# Fitting a nanobody to a helix-turn-helix protein

The site on this helix-turn-helix protein from Selenomonas ruminantium mixes oily and aromatic side chains with acidic and basic ones. A binder must cover the nonpolar surface without stranding the charges beside it. All structures and changes in binding here come from computation, not experiment.

Target: MKVKKELTGQIDTSDNLTLGKRLKVLREERKLTQQDVADYCQIPVSSYANWEQDRSAPSIERIITLSKCMNVTTDVLLGVRQEDVEERLQSRLARLKPHQKQNILNLIDDILGD

Starting nanobody: QVQLQESGGGLVQAGGSLRLSCAASGSIYSIFAMGWYRQAPGKEREFVATIFNVGYTKYADSVKGRFTISRDNAKNTVYLQMNSLKPEDTAVYYCAVRAGLSPGSPRLHEYWGQGTQVTVSS

Modelled complex:
């Protein structure tokens, strides 16, 4: 599996995951089955399962389709940029009303001992 | 949060056609997939067709070539054009939607309609 090792095991990534393991994490966060992703990509589920198990690597076209399926950029999918928890928190906070934001701040202060 | 409104079912003669519609409304950020399932009396619910947000489609083998799924993104509505209907197509047809509710959450949620009866008489 030369391509797998060069893409996933030997490339410096921000999360120290192989591409296959990262695909599994992203899929499970979205509550998708392997069949769901395989259907989205129009491939057999066994081909997708091989990607998750690092037995093969998806083509560039499939990487683009996977990034749309997981709703992440390709650099997040490939592990060049890790999905930032702080960015996710900021996005969620931006949707809150001012009093809701204050309630969250009070909780954070309690946790931190402030 | 999300409501699904199905329409278009009814009674039809074998060989006839029907068009089902399902409109999704409510707090929707994104739609991953919309589709149709069916359940005949005494049988398990079975997959019929799905259309994904990128436009790809999937069909059950039993309906390939006879049914066509499509969508109108502006209305968040999915359609199922059912041609060359057979008595074996008689079932309650359910709309299903997989959708995200917020930009800050990756989780997709699954919603189901109440079902619409399709009866194909011989």
């Amino acid at each position: 599996m030369k391509v797998k090792k060069e893409l996933t095991g030997q490339i410096d990534t921000s999360d120290n995951l192989t591409l296959g393991k990262r695909l599994k994490v992203l899929r499970e966060e979205r509550k998708l089955t392997q069949q769901d992703v395989a259907d989205y990509c129009q491939i057999p589920v066994s081909s997708y399962a091989n990607w998750e198990q690092d037995r093969s690597a998806p083509s560039i076209e499939r990487i683009i389709t996977l990034s749309k399926c997981m709703n992440v950029t390709t650099d997040v999918l490939l592990g060049v940029r890790q999905e930032d928890v702080e960015e996710r928190l900021q996005s969620r906070l931006a949707r809150l009303k001012p009093h809701q934001k204050q309630n969250i701040l009070n909780l954070i202060d309690d946790i931190l001992g402030d | 949060q999300v409501q699904l409104q199905e329409s278009g079912g009814g009674l039809v003669q074998a060989g006839g056609s029907l068009r089902l519609s399902c409109a999704a409304s409510g707090s929707i950020y994104s739609i991953f997939a919309m589709g149709w399932y069916r359940q005949a009396p005494g049988k398990e619910r079975e997959f019929v067709a799905t259309i994904f947000n990128v436009g790809y489609t999937k069909y059950a083998d039993s309906v390939k070539g006879r049914f066509t799924i499509s969508r109108d993104n502006a209305k968040n509505t999915v359609y199922l054009q059912m041609n060359s209907l057979k008595p074996e197509d008689t079932a309650v047809y359910y709309c299903a939607v997989r959708a995200g509710l917020s930009p800050g959450s990756p989780r997709l949620h699954e919603y189901w309609g109440q079902g619409t009866q399709v009866t194909v008489s011989s």

Numbering is sequential along each chain, not by an antibody scheme. Substitutions are in the nanobody, and each round is compared with the working design, the best so far.

## Round 1

Q: CDR1's F32 rests on target L32, Y40 and C69, and CDR2's V54 on target Y40 and K68. What follows from F to M at position 32 with V to I at position 54?

A: The variant is predicted to bind worse and has no reliable pose. Neither substitution can yet be singled out.

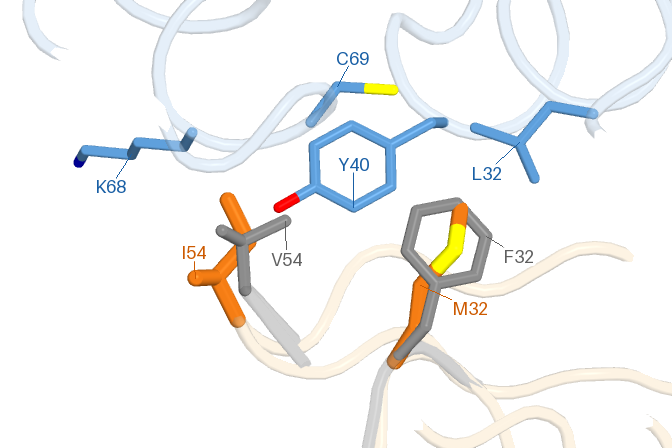
F to M at 32 and V to I at 54, overlaid on the earlier pose by target L32, Y40, K68 and C69, with old side chains gray, new ones orange and target residues blue. In every panel, a dashed line is a polar contact in that particular model; only those that persist from model to model count as bonds in the text.

## Round 2

Q: CDR3's S102 has no stable target contact. What does S to Q at position 102 do?

A: It is predicted to be harmless and is not kept. The longer side chain reaches target R95, apparently to little benefit.

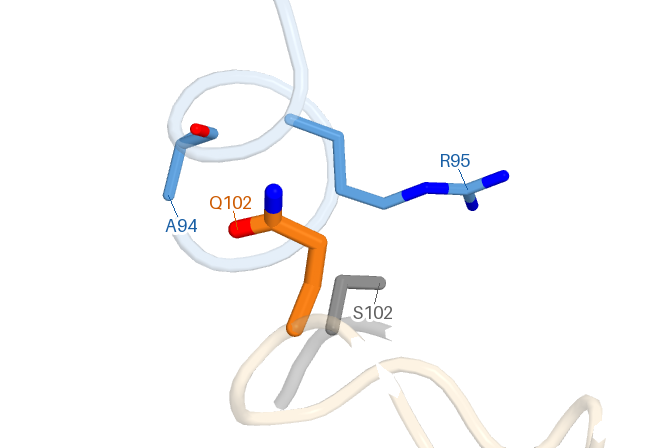
S to Q at 102, with target A94 and R95.

## Round 3

Q: Neither S102 nor G104 in CDR3 holds the target steadily. How about S to E at position 102 with G to Y at position 104?

A: Predicted binding is about the same, so neither stays. The pose shifts and Y104 meets target N71, V72 and T73, while E102 finds no steady partner. More contact need not mean a better design.

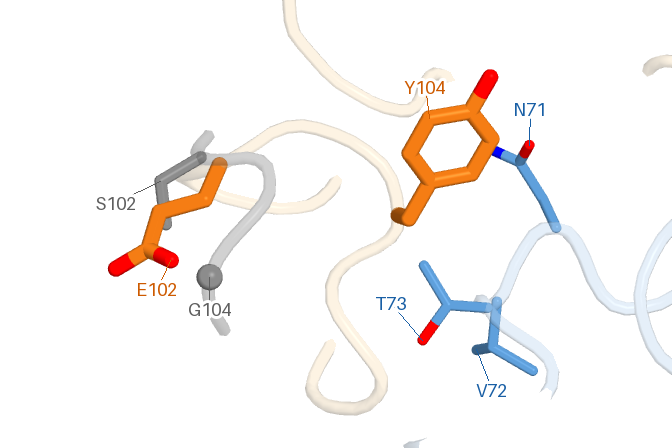
G to Y at 104 and S to E at 102 by target N71, V72 and T73, the old binder overlaid on the new pose.

## Round 4

Q: The binder's F32 lies against target L32, Y40 and C69. What about F to M at position 32 alone?

A: This is predicted to be harmful, with no trustworthy pose, and could explain round 1. A flexible chain probably covers this patch less well than a flat ring.

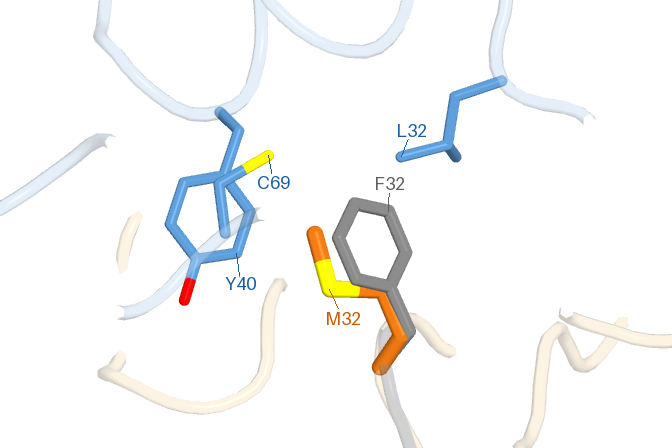
F to M at 32, overlaid on the earlier pose by target L32, Y40 and C69.

## Round 5

Q: CDR2's F52 sits against target D39 and Y40. Does F to Y at position 52 matter?

A: The swap is predicted to be harmless, and F remains. Both contacts persist, suggesting that the ring does the work and the hydroxyl adds little.

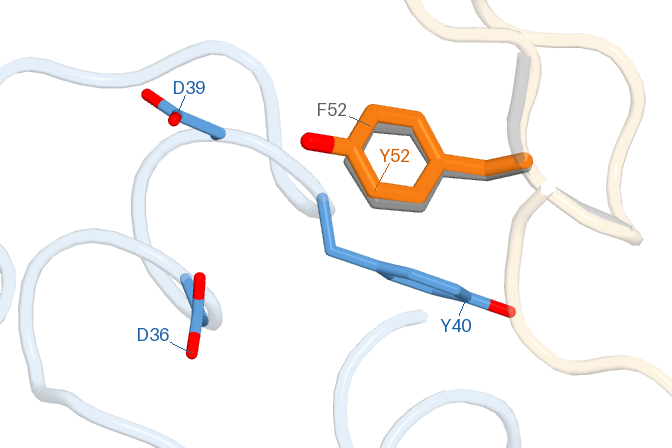
F to Y at 52, with target D36, D39 and Y40.

## Round 6

Q: CDR2's Y56 leans on target Q42. What comes of Y to N at position 56?

A: The variant is predicted to bind better and becomes the working design. In a shifted pose, N56 still touches target Q42 and hydrogen-bonds to the backbone of target Y40. A short amide seems well suited to reaching that backbone.

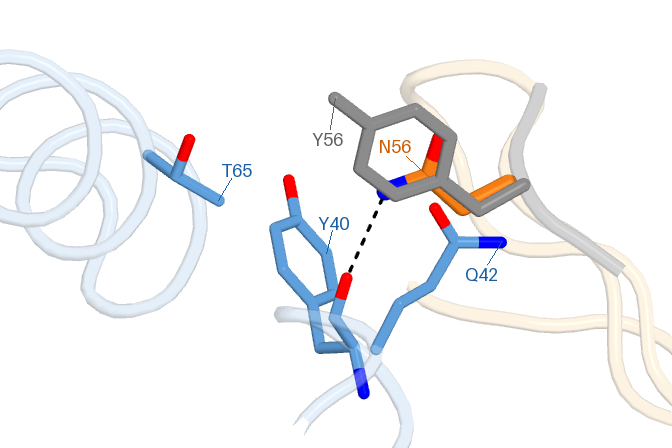
Y to N at 56, with target Y40, Q42 and T65.

## Round 7

Q: CDR3's L108 touches target L32 and shares a backbone hydrogen bond with target R30. What does L to F at position 108 bring?

A: It is predicted to be harmful. F108 contacts target R30 and L32 but loses the hydrogen bond, perhaps because the bulkier ring displaces the loop.

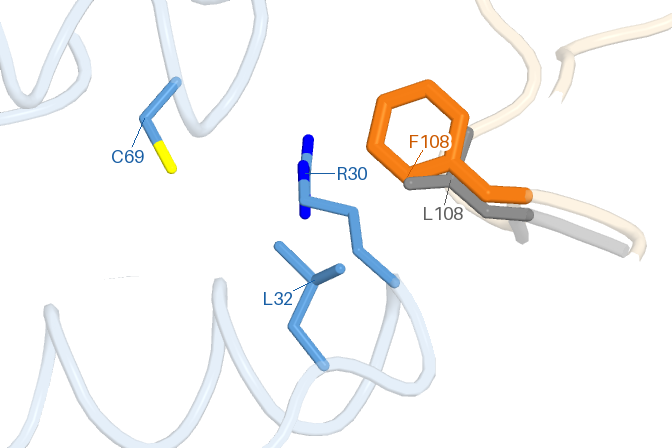
L to F at 108, with target R30, L32 and C69.

## Round 8

Q: With the binder's L108 still against target L32 and bonded to target R30, how does L to G at position 108 fare?

A: The variant is predicted to bind worse. The backbone bond survives, but this position's contact with target L32 vanishes and neighboring CDR3 contacts rearrange. Leucine's size and shape probably matter here.

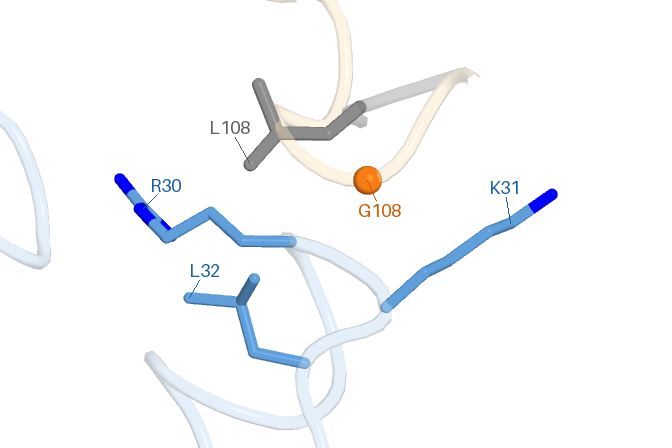
L to G at 108, with target R30, K31 and L32.

## Round 9

Q: The binder's N56 engages target Y40 and Q42, and CDR3's P106 rests on target R30. What about N to F at position 56 with P to V at position 106?

A: The pair is predicted to bind far worse. In a different pose, F56 touches target Y40 without a hydrogen bond, while V106 meets target L26 and bonds through backbone to target R30. Losing the amide, proline's rigidity or both could be responsible.

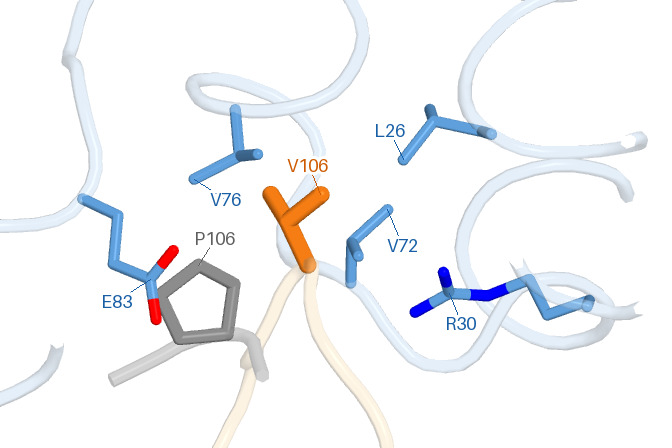
P to V at 106 by target L26, R30, V72, V76 and E83, the old binder overlaid on the new pose.

## Round 10

Q: In CDR2, F52 contacts target D39 and Y40, while T57 only grazes target Q42. What follows from F to L at position 52 with T to G at position 57?

A: Together they are predicted to be very harmful, leaving no dependable pose. Ring loss and a floppier loop are both plausible causes.

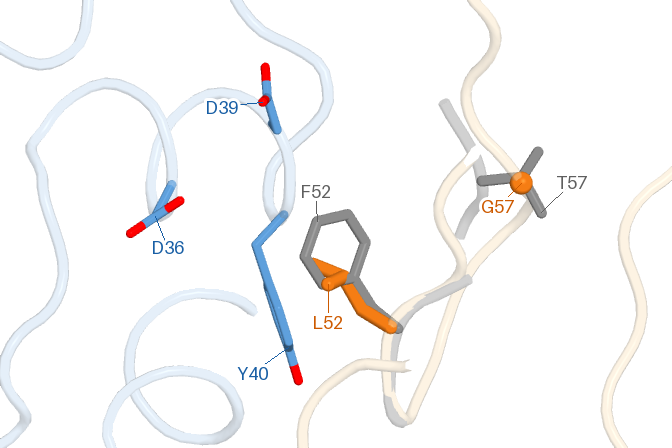
F to L at 52 and T to G at 57, overlaid on the earlier pose by target D36, D39 and Y40.

## Round 11

Q: The binder's F52 covers target D39 and Y40, and CDR3's R107 lies along target K31. How do F to V at position 52 and R to E at position 107 fare?

A: This variant is predicted to bind much worse, and its pose is uncertain. Valine may be too small, but the charge reversal could also contribute.

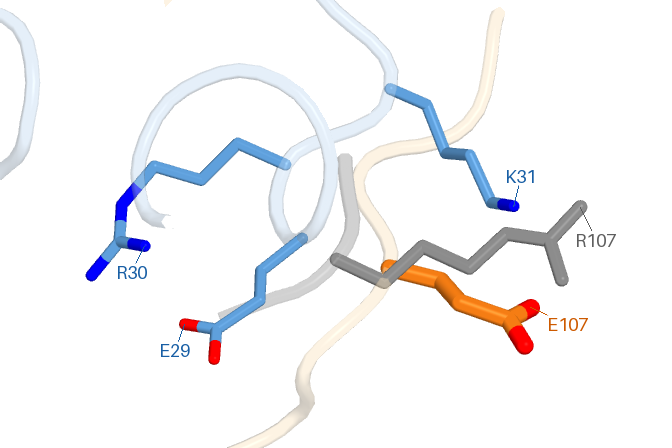
R to E at 107, overlaid on the earlier pose by target E29, R30 and K31.

## Round 12

Q: The binder's F32 touches target L32, Y40 and C69, and its R107 touches target K31. What comes of F to W at position 32 with R to L at position 107?

A: The pair is predicted to be helpful, and both join the working design. W32 keeps those contacts, adds target D36 and hydrogen-bonds to the backbone of target C69. L107 still touches target K31, though the binder's L108 loses its backbone bond. The larger ring with its NH donor may help, as may removing a positive charge beside lysine; neither is tested alone.

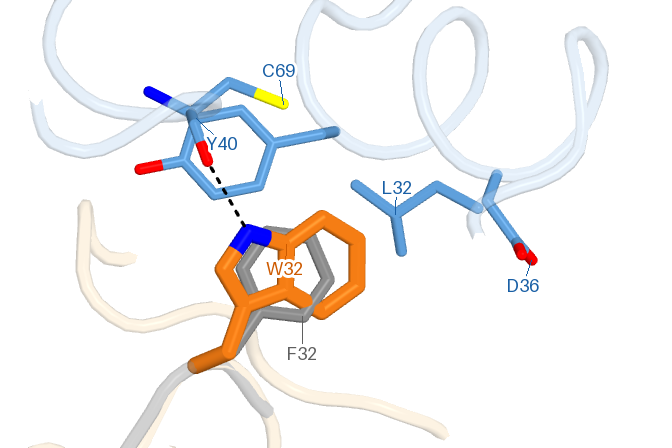
F to W at 32 by target L32, D36, Y40 and C69, the old binder overlaid on the new pose.

## Round 13

Q: The binder's V54 sits on target Y40 and K68. What does V to I at position 54 do alone?

A: The variant is predicted to bind better, so I54 is carried forward. Its partners are unchanged, but the extra carbon may fit more snugly against the ring and lysine's hydrocarbon stem.

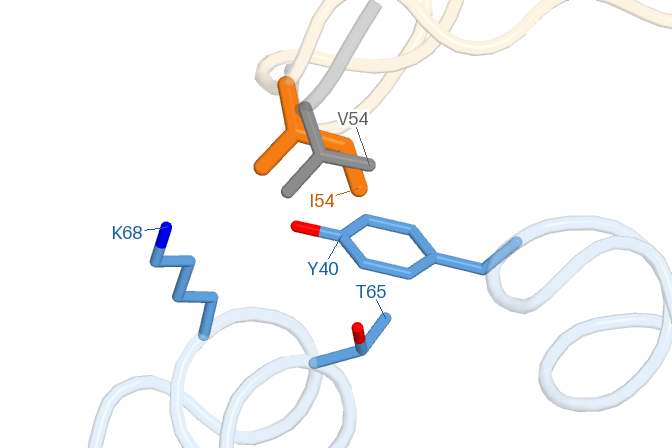
V to I at 54, with target Y40, T65 and K68.

## Round 14

Q: The binder's F52 still rests on target D39 and Y40. How does F to M at position 52 compare?

A: Methionine is predicted to be harmful. It touches the same residues, so the flat aromatic shape is probably what counts.

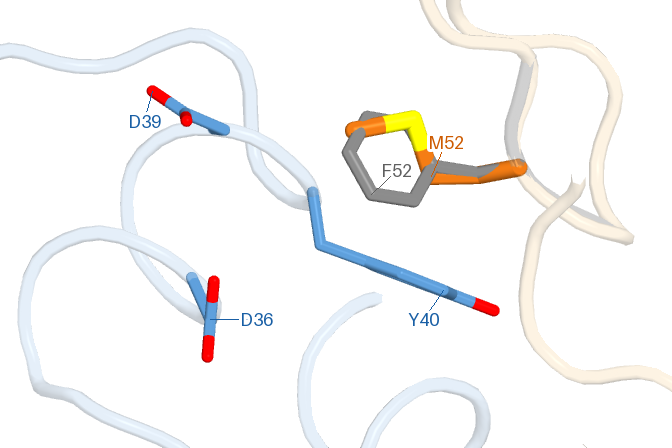
F to M at 52, with target D36, D39 and Y40.

## Round 15

Q: The binder's F52 meets target D39 and Y40, and CDR3's P103 makes a backbone hydrogen bond to target R92. What about F to L at position 52 with P to L at position 103?

A: The result is predicted to bind far worse, with no credible pose. Every variant lacking a ring at 52 has suffered, though losing proline may add to the damage.

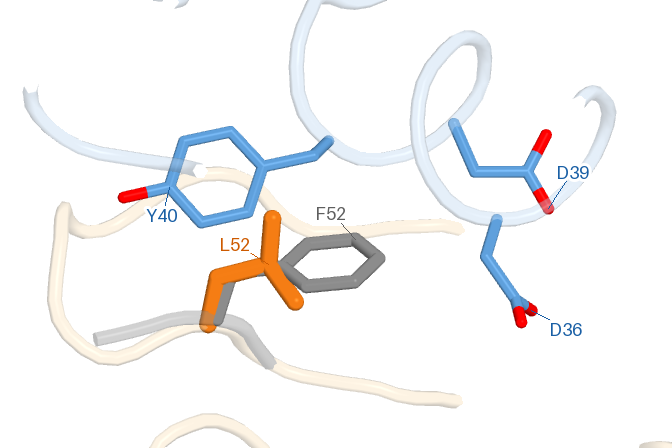
F to L at 52, overlaid on the earlier pose by target D36, D39 and Y40.

## Round 16

Q: CDR1's Y29 lies against target R95 and hydrogen-bonds to it. What does Y to I at position 29 change?

A: It is predicted to be harmless and is not adopted. I29 has no lasting target contact, suggesting that the lost interaction contributes little.

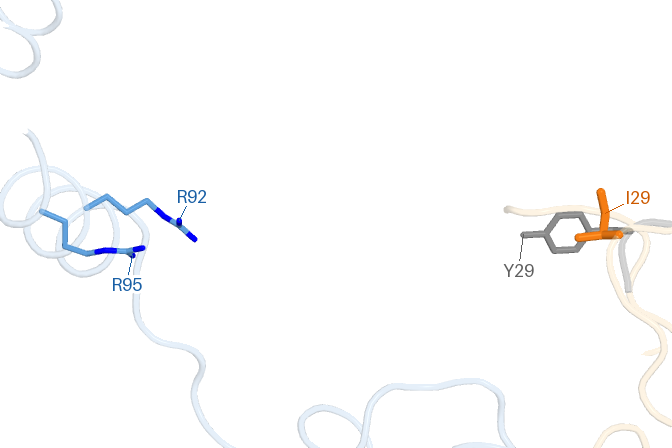
Y to I at 29, with target R92 and R95.

## Round 17

Q: The binder's I54 touches target Y40 and K68, and its P106 touches target R30. What follows from I to V at position 54 with P to I at position 106?

A: The combination is predicted to bind worse. V54 keeps both partners and I106 adds target E29, but the binder's R98 loses its bond to target K31, and its L108 leaves target R30 and L32. Undoing round 13 probably costs something, and replacing proline may unsettle CDR3.

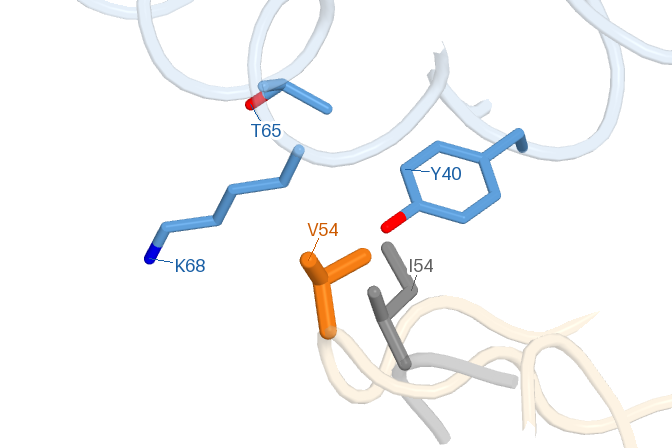
I to V at 54, with target Y40, T65 and K68.

## What this target wants

The best design, from round 13, carries W32, I54, N56 and L107. It is predicted to bind far better than the start, with a confidently modelled interface.

Final nanobody: QVQLQESGGGLVQAGGSLRLSCAASGSIYSIWAMGWYRQAPGKEREFVATIFNIGNTKYADSVKGRFTISRDNAKNTVYLQMNSLKPEDTAVYYCAVRAGLSPGSPLLHEYWGQGTQVTVSS

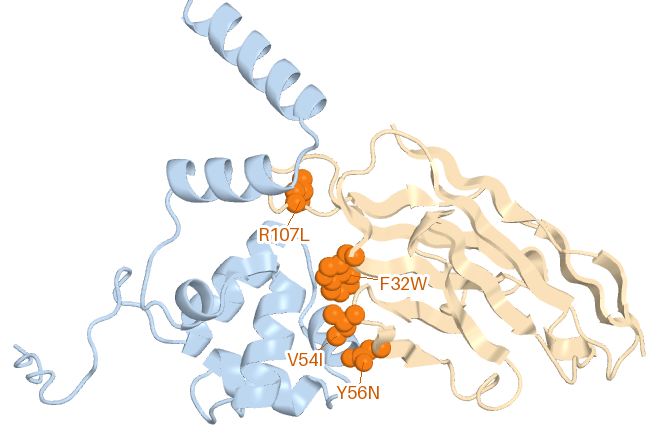
The final complex, target pale blue and binder pale orange, with side chains that differ from the start as orange spheres.

The predictions favor surrounding target Y40 with a large aromatic at binder position 32, F or Y at 52, isoleucine at 54 and a small hydrogen-bonding amide at 56. In CDR3 they favor leucine at 108 against target L32, and leucine at 107, though only tested alongside W32.

The binder's N53 hydrogen-bonds to target Y40, and its K58 and R98 form salt bridges with target D39 and D36, respectively; none of the three is varied. Extra contacts from binder positions 102 and 104 bring no predicted gain, and position 29 tolerates losing its contact.

The predictions argue against methionine at 32, nonaromatic residues at 52, and glycine or phenylalanine at 108. Replacing the prolines at 103 and 106 also looks risky, although that evidence comes only from paired substitutions.